# Shaping a minibinder for Arp2/3 complex subunit 5

The starting design is a 90-residue minibinder that rests three helices against actin-related protein 2/3 complex subunit 5 from Chytriomycetaceae.

Target sequence: MADFDDDYEDFVDTSIPARSEYELNAGIQDRSNQVRGFVSSGRFAEAVAKALEDPPAGRDAQGAKDKNLQVVMEALAAPRGTDIPVIVKQLAPYQLDTLMKFVYRGMAYPEAFNPSVLLTWHEKVTEVTGLGSIVRVLTDRQTV

Starting design: MESRKERVVELFNKYYKKQLQSRIEEAQKEDGGAKEIVESVISELEEAVDKDNIEDVVERELEKVENKPNDKLKKIISFLASLFAFFANQ

Predicted structure:
Amino acid sequence: MADFDDDYEDFVDTSIPARSEYELNAGIQDRSNQVRGFVSSGRFAEAVAKALEDPPAGRDAQGAKDKNLQVVMEALAAPRGTDIPVIVKQLAPYQLDTLMKFVYRGMAYPEAFNPSVLLTWHEKVTEVTGLGSIVRVLTDRQTV
Amino acid sequence: MESRKERVVELFNKYYKKQLQSRIEEAQKEDGGAKEIVESVISELEEAVDKDNIEDVVERELEKVENKPNDKLKKIISFLASLFAFFANQ
Repeated sequence: MADFDDDYEDFVDTSIPARSEYELNAGIQDRSNQVRGFVSSGRFAEAVAKALEDPPAGRDAQGAKDKNLQVVMEALAAPRGTDIPVIVKQLAPYQLDTLMKFVYRGMAYPEAFNPSVLLTWHEKVTEVTGLGSIVRVLTDRQTV
Repeated sequence: MESRKERVVELFNKYYKKQLQSRIEEAQKEDGGAKEIVESVISELEEAVDKDNIEDVVERELEKVENKPNDKLKKIISFLASLFAFFANQ
């Protein structure tokens, strides 16, 4: 049975759960496992959507953000180029904004993440979101 | 020690410029001025990398193509603006 966090009792006590890097990394590992399962099953839209869930947040979470980037890039590299526009059309607007933030981060590491793949994702997302979304994503304080 | 502009320009030239070549050629077939616009945008973005207001430059460059019918050109300009702005903030 996987770890079961939806019943933590202190939620009612108005304490905001502290999410340590350890807790963030555990969540990232769980998402990584699920992403890999979806990829191996050829369920690429589900892999991408899963990878975009619950991005680690906070100024002290850079290690978790770096680990999470690897998970997202794995999900983005798995589909064929012809699958990408189909996947993009299945994503909600907020998912596309999150996706674009990851694309921008990945572009900074072209020896690790294929530039052609990232350019294709950027192109297909822009077809759906338009040019105005670029400024929105660039000015958003929430980073990934 | 490299400047930020030099790093961003080198990264773009080494890894992304060739990826765009066929897309620029396709945009040029639709609008004979597309290549000149792309070159102008690259020049403006490169000059903005070391300045405080790259987001303002991005907005201006996107506005120049917003009303053009050439969707291929728009995608190229969108990518360039994103690439330079994000690399400038790294």

All structures and binding effects here are computed, not measured. Residues numbered above 100 are the target's; the others named are the binder's.

Helix 1 runs past the target's Pro110 loop toward Leu119 and Glu123. Helix 3 meets Leu131, Ile134 and Leu138, while helix 4 lays phenylalanines around Tyr104, Met107 and His122. Each variant is made from, and compared with, the parent sequence, meaning the best design so far.

## Around the target's Met107 and His122

Phe79 touches Met107, Leu119 and His122, and Ala85 touches Leu138. What do isoleucine in place of Phe79 and threonine in place of Ala85 do to affinity? They lower predicted affinity. Thr85 keeps Leu138, but Ile79 loses Met107, and Gln19 and Leu20 lose their contacts. Looser packing along helix 1 may contribute.

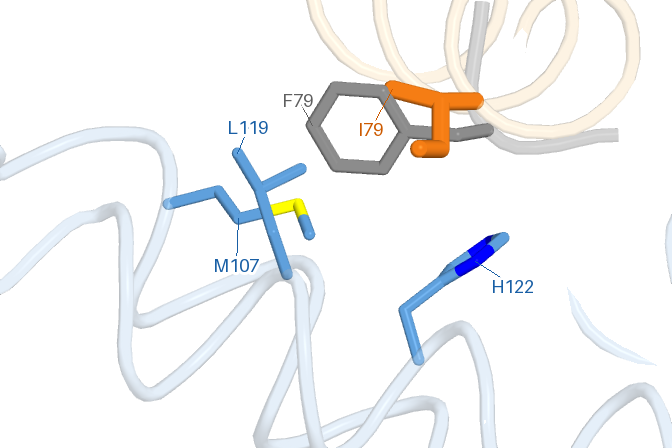
Isoleucine (orange) in place of Phe79 (gray), with the target's Met107, Leu119 and His122 (blue). Only one of the repeated predictions is pictured each time, with dashes for its possible hydrogen bonds; some don't hold up in repeat predictions, and the text doesn't count them.

Lys17 has no steady partner, Gln19 touches Ser116, and Phe79 reaches Met107. Is the interaction likely to be reinforced by arginine in place of Lys17, histidine in place of Gln19 and valine in place of Phe79? No, it is predicted to stay much as it is. Val79 loses Met107, while His19 meets Pro115 and Leu119, perhaps compensating.

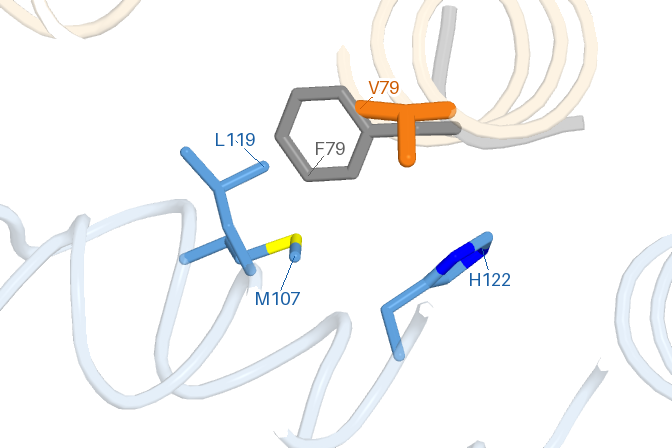
Valine in place of Phe79, beside Met107, Leu119 and His122.

Phe87 covers Met107 and Ala108. What verdict would you give tyrosine there, with serine in place of Phe79 by His122 and lysine in place of Ala85 by Leu138? Unfavourable; predicted binding drops sharply. All three form hydrogen bonds, but these probably cannot repay the hydrophobic packing lost on Met107.

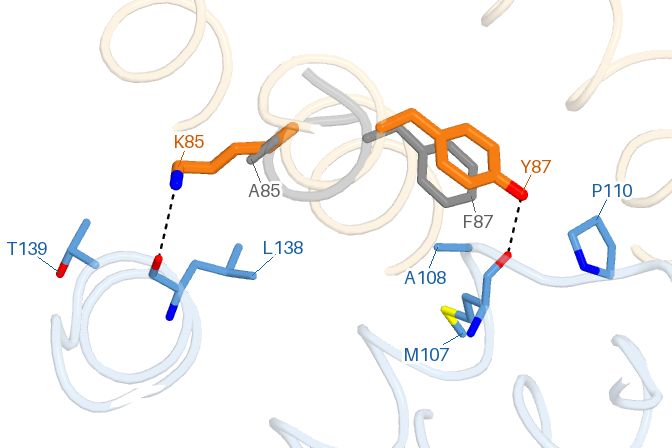
Tyrosine in place of Phe87 and lysine in place of Ala85, near Met107, Ala108 and Leu138.

Tyr16 lies against Met107 and Pro115 and hydrogen-bonds to Met107's backbone; Leu20 touches Leu119, and Glu59 grazes Val135. Does binding improve with methionine, tryptophan and phenylalanine in their respective places? No, predicted binding declines steeply. No reliable bound arrangement emerges, so contacts cannot explain why.

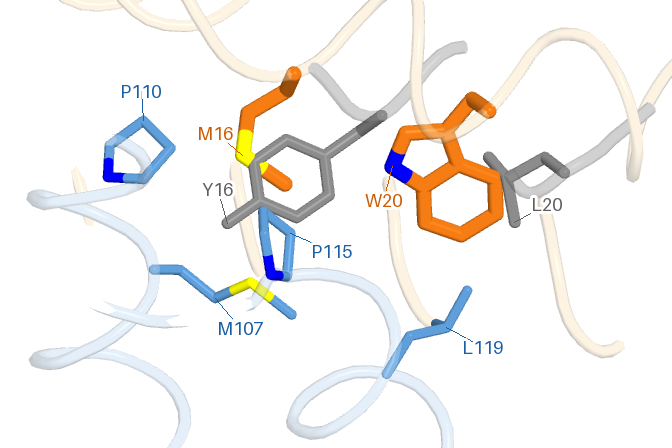
Methionine in place of Tyr16 and tryptophan in place of Leu20, near Met107, Pro115 and Leu119.

Val65 grazes Leu131, while Lys75 touches Glu123 and forms a salt bridge with Glu127. What do tyrosine in place of Val65, asparagine in place of Lys75 and isoleucine in place of Phe79 do to affinity? Nothing meaningful; predicted affinity holds steady. Asn75 keeps only Glu123 and Ile79 again loses Met107, suggesting that neither the salt bridge nor this ring is essential.

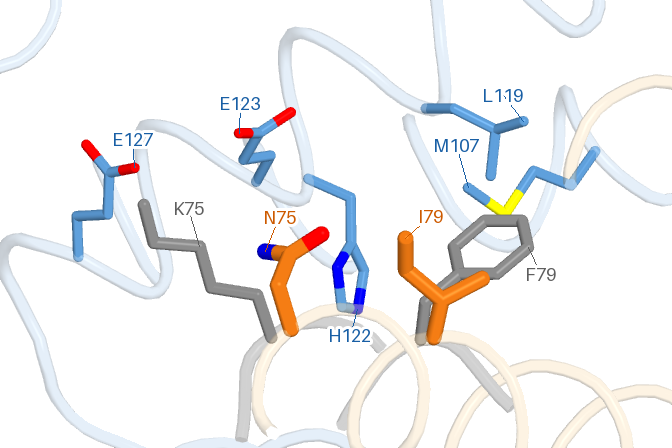
Asparagine in place of Lys75 and isoleucine in place of Phe79, near Met107, His122, Glu123 and Glu127.

Arg23 pairs with Glu123, and Leu83 and Phe87 both touch Met107. Would glycine in place of Arg23, valine in place of Leu83 and tyrosine in place of Phe87 reinforce the interaction? No, it is predicted to be badly undermined. The binder's placement becomes uncertain; glycine removes a charge partner and might also loosen helix 1.

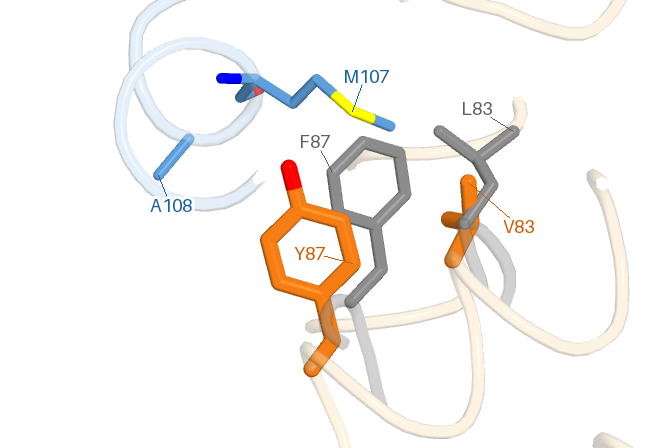
Tyrosine in place of Phe87 and valine in place of Leu83, beside Met107 and Ala108.

Leu62 touches Leu131 and Ile134. How would you judge valine there, with tyrosine in place of Phe79 and leucine in place of Phe87, both on Met107? Unfavourably; modelled binding goes down. Tyr79 keeps the old ring's partners, but Val62 loses Ile134 and Leu87 loses Met107, so shorter reach is a plausible cause.

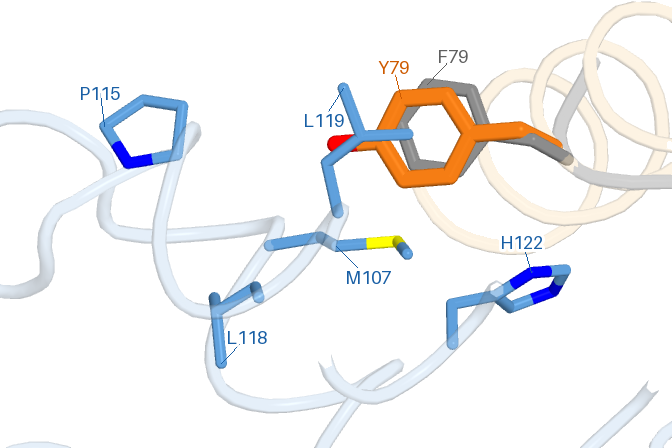
Tyrosine in place of Phe79, beside Met107, Leu119 and His122.

Glu66 brushes Leu131, and Phe79 sits against Met107 and Leu119. Does arginine in place of Glu66 with aspartate in place of Phe79 improve on the parent sequence? No, predicted binding falls greatly. There is no dependable model of the complex, though burying a carboxylate among hydrophobic residues would probably be costly.

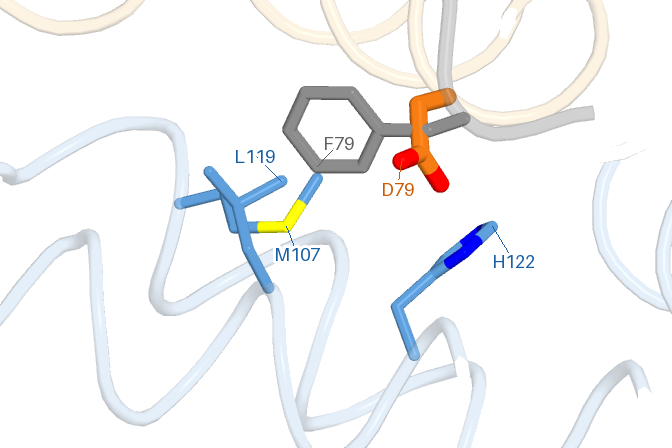
Aspartate in place of Phe79, beside Met107, Leu119 and His122.

Leu20 touches Leu119, while Phe79 and Phe87 share Met107. What happens to affinity with tyrosine in place of Leu20, methionine in place of Phe79 and glutamate in place of Phe87? It is predicted to fall sharply. Tyr20 and Glu87 hardly reach the target and Met79 loses Met107, probably leaving this hydrophobic patch poorly covered.

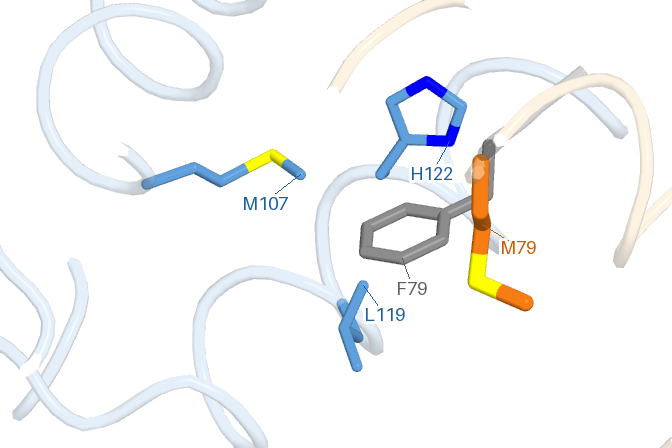
Methionine in place of Phe79, beside Met107, Leu119 and His122.

## The target's Pro110 loop and neighbouring helices

Leu11 touches Pro110, and Tyr16 bonds to Met107's backbone. Are lysine in place of Leu11 and tryptophan in place of Tyr16 likely to reinforce the interaction? No, predicted binding is about the same. Lys11 bonds to Ala108's backbone. Trp16 loses tyrosine's hydrogen bond but still covers Met107 and Pro115, suggesting the ring matters more than the hydroxyl.

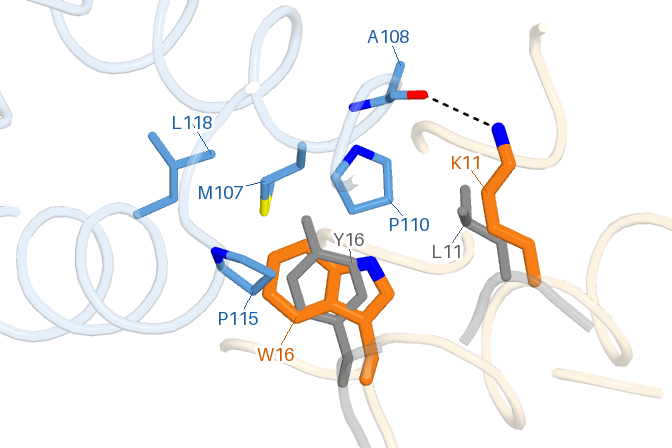
Tryptophan in place of Tyr16 and lysine in place of Leu11, near Met107, Ala108, Pro110 and Pro115.

Phe86 spans Tyr104 and Leu138. What is your verdict on glutamine there, with proline in place of Leu11 by Pro110 and asparagine in place of Arg23 by Glu123? Unfavourable; computed binding drops heavily. The binder cannot be placed reliably. Proline may disrupt helix 1, but the three effects cannot be separated.

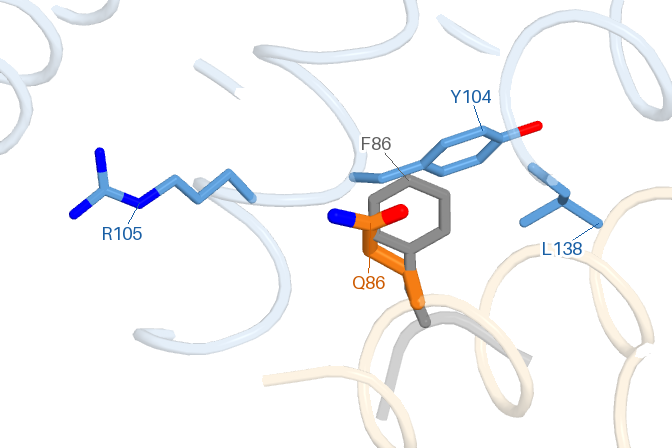
Glutamine in place of Phe86, beside Tyr104, Arg105 and Leu138.

Leu11 touches only Pro110, and Lys75 lies along Glu123 and Glu127. Does phenylalanine in place of Leu11 with leucine in place of Lys75 improve binding? Yes, predicted binding improves greatly, and this becomes the parent sequence. Phe11 adds Ala108, while Leu75 gives up the salt bridge and adds Thr126. Broader nonpolar contact at either or both sites is the likely reason.

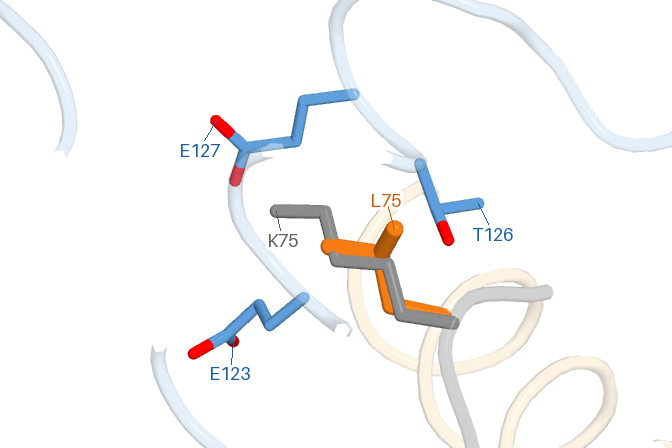
Leucine in place of Lys75, beside Glu123, Thr126 and Glu127.

## From the target's Tyr104 to Leu138

Tyr16 holds Met107 and Pro115, Leu62 now touches Ile134, and Phe86 meets Tyr104, Arg105 and Leu138. What does isoleucine in place of both Tyr16 and Leu62, with methionine in place of Phe86, do to affinity? It greatly lowers predicted affinity. Ile62 adds Leu131, but Ile16 only skims its partners and Met86 loses Arg105 and Leu138. Removing both rings probably loosens the fit.

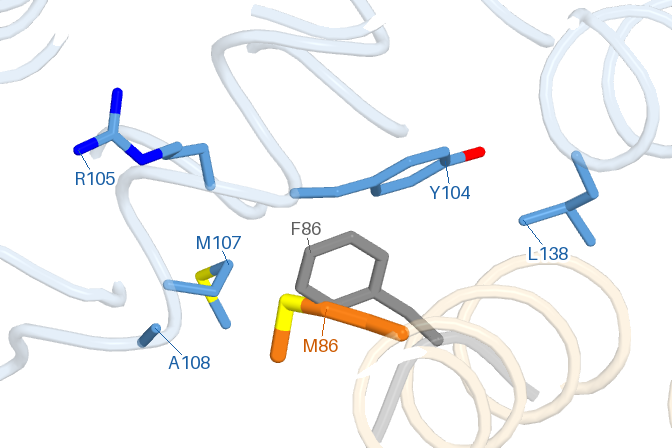
Methionine in place of Phe86, near Tyr104, Arg105, Ala108 and Leu138.

Glu55 grazes Thr139, Ser82 hydrogen-bonds to Tyr104 and His122, and Phe86 rests on Tyr104. Would isoleucine in place of Glu55, glycine in place of Ser82 and tyrosine in place of Phe86 reinforce the interaction? Yes, it is predicted to strengthen, and all three join the parent sequence. Ile55 settles against Leu138 and Thr139, Tyr86 keeps the ring's partners, and Gly82 forfeits serine's bonds. The new packing may outweigh that loss, though no change is tested alone.

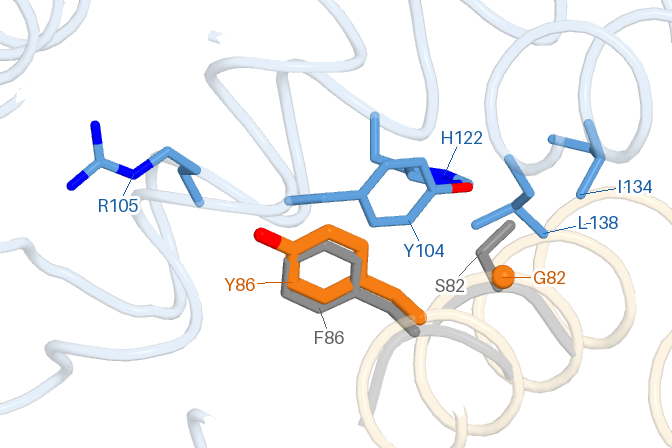
Tyrosine in place of Phe86 and glycine in place of Ser82, near Tyr104, Arg105, His122 and Leu138.

Arg7 has no steady contact, whereas Tyr16 covers Met107 and Pro115. How would you judge histidine in place of Arg7 with lysine in place of Tyr16? Unfavourably; predicted binding goes far down. Lys16 keeps the backbone hydrogen bond but loses Pro115, again suggesting that the ring matters.

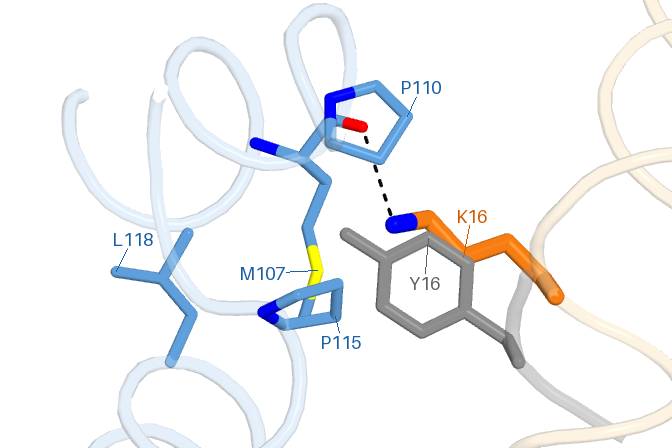
Lysine in place of Tyr16, near Met107, Pro110 and Pro115.

Phe11 and Tyr15 touch Pro110, Tyr15 also bonds to Glu111, and Glu66 brushes Leu131. Does binding improve with valine in place of Phe11, isoleucine in place of Tyr15 and tyrosine in place of Glu66? No, modelled binding declines. Val11 scarcely reaches the target, and Ile15 gains Pro115 but loses Glu111. Tyr66 meets Leu131, apparently too little to offset a looser hold on the loop.

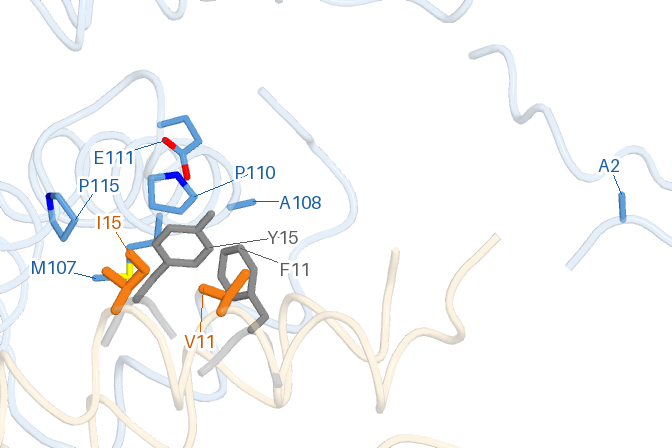
Isoleucine in place of Tyr15 and valine in place of Phe11, near Ala108, Pro110, Glu111 and Pro115.

Ala81 grazes Leu138, and Asn89 has no steady partner. What do glycine in place of Ala81 and phenylalanine in place of Asn89 do to affinity? Nothing meaningful; predicted affinity is level, and the parent sequence stays. Neither new residue steadily touches the target, which may explain why.

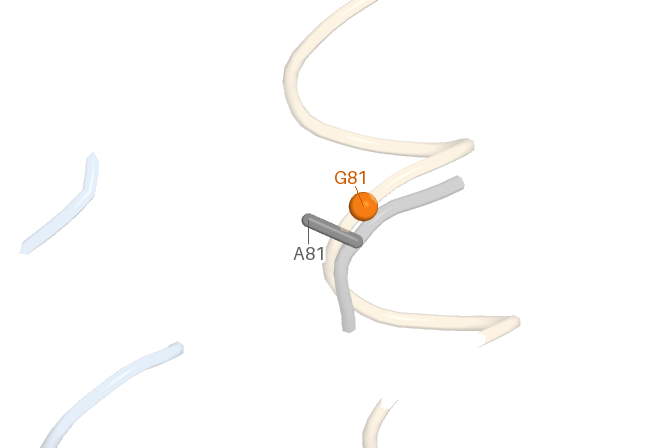
Glycine in place of the binder's Ala81.

## The whole interface

The best design carries Phe11, Ile55, Leu75, Gly82 and Tyr86. Its interface is confidently modelled, and it is predicted to bind far better than the start.

Final design: MESRKERVVEFFNKYYKKQLQSRIEEAQKEDGGAKEIVESVISELEEAVDKDNIIDVVERELEKVENKPNDKLKLIISFLAGLFAYFANQ

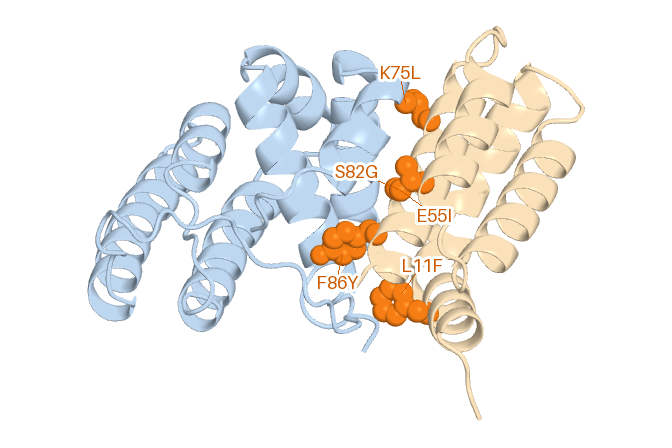
The final complex, with the target pale blue, the binder pale orange and changed side chains as orange spheres.

The predictions favour broad hydrophobic cover from the target's Met107 to Pro115. That means an aromatic ring at binder position 16, Phe11 and Tyr15 against the loop, and Leu83 and Phe87 over Met107. Position 79 suits phenylalanine, though valine and isoleucine are tolerated in some combinations. Position 86 suits phenylalanine or tyrosine against Tyr104 and Leu138. Further out, the favoured design has nonpolar side chains at 55 and 75 and keeps Arg23 paired with Glu123.

The predictions disfavour serine or aspartate at 79, nonaromatic residues at 16 or 86, and replacing Phe87 or Arg23, although each lesson rests on changes made together. Overall, they favour keeping close nonpolar packing over trading it for hydrogen bonds.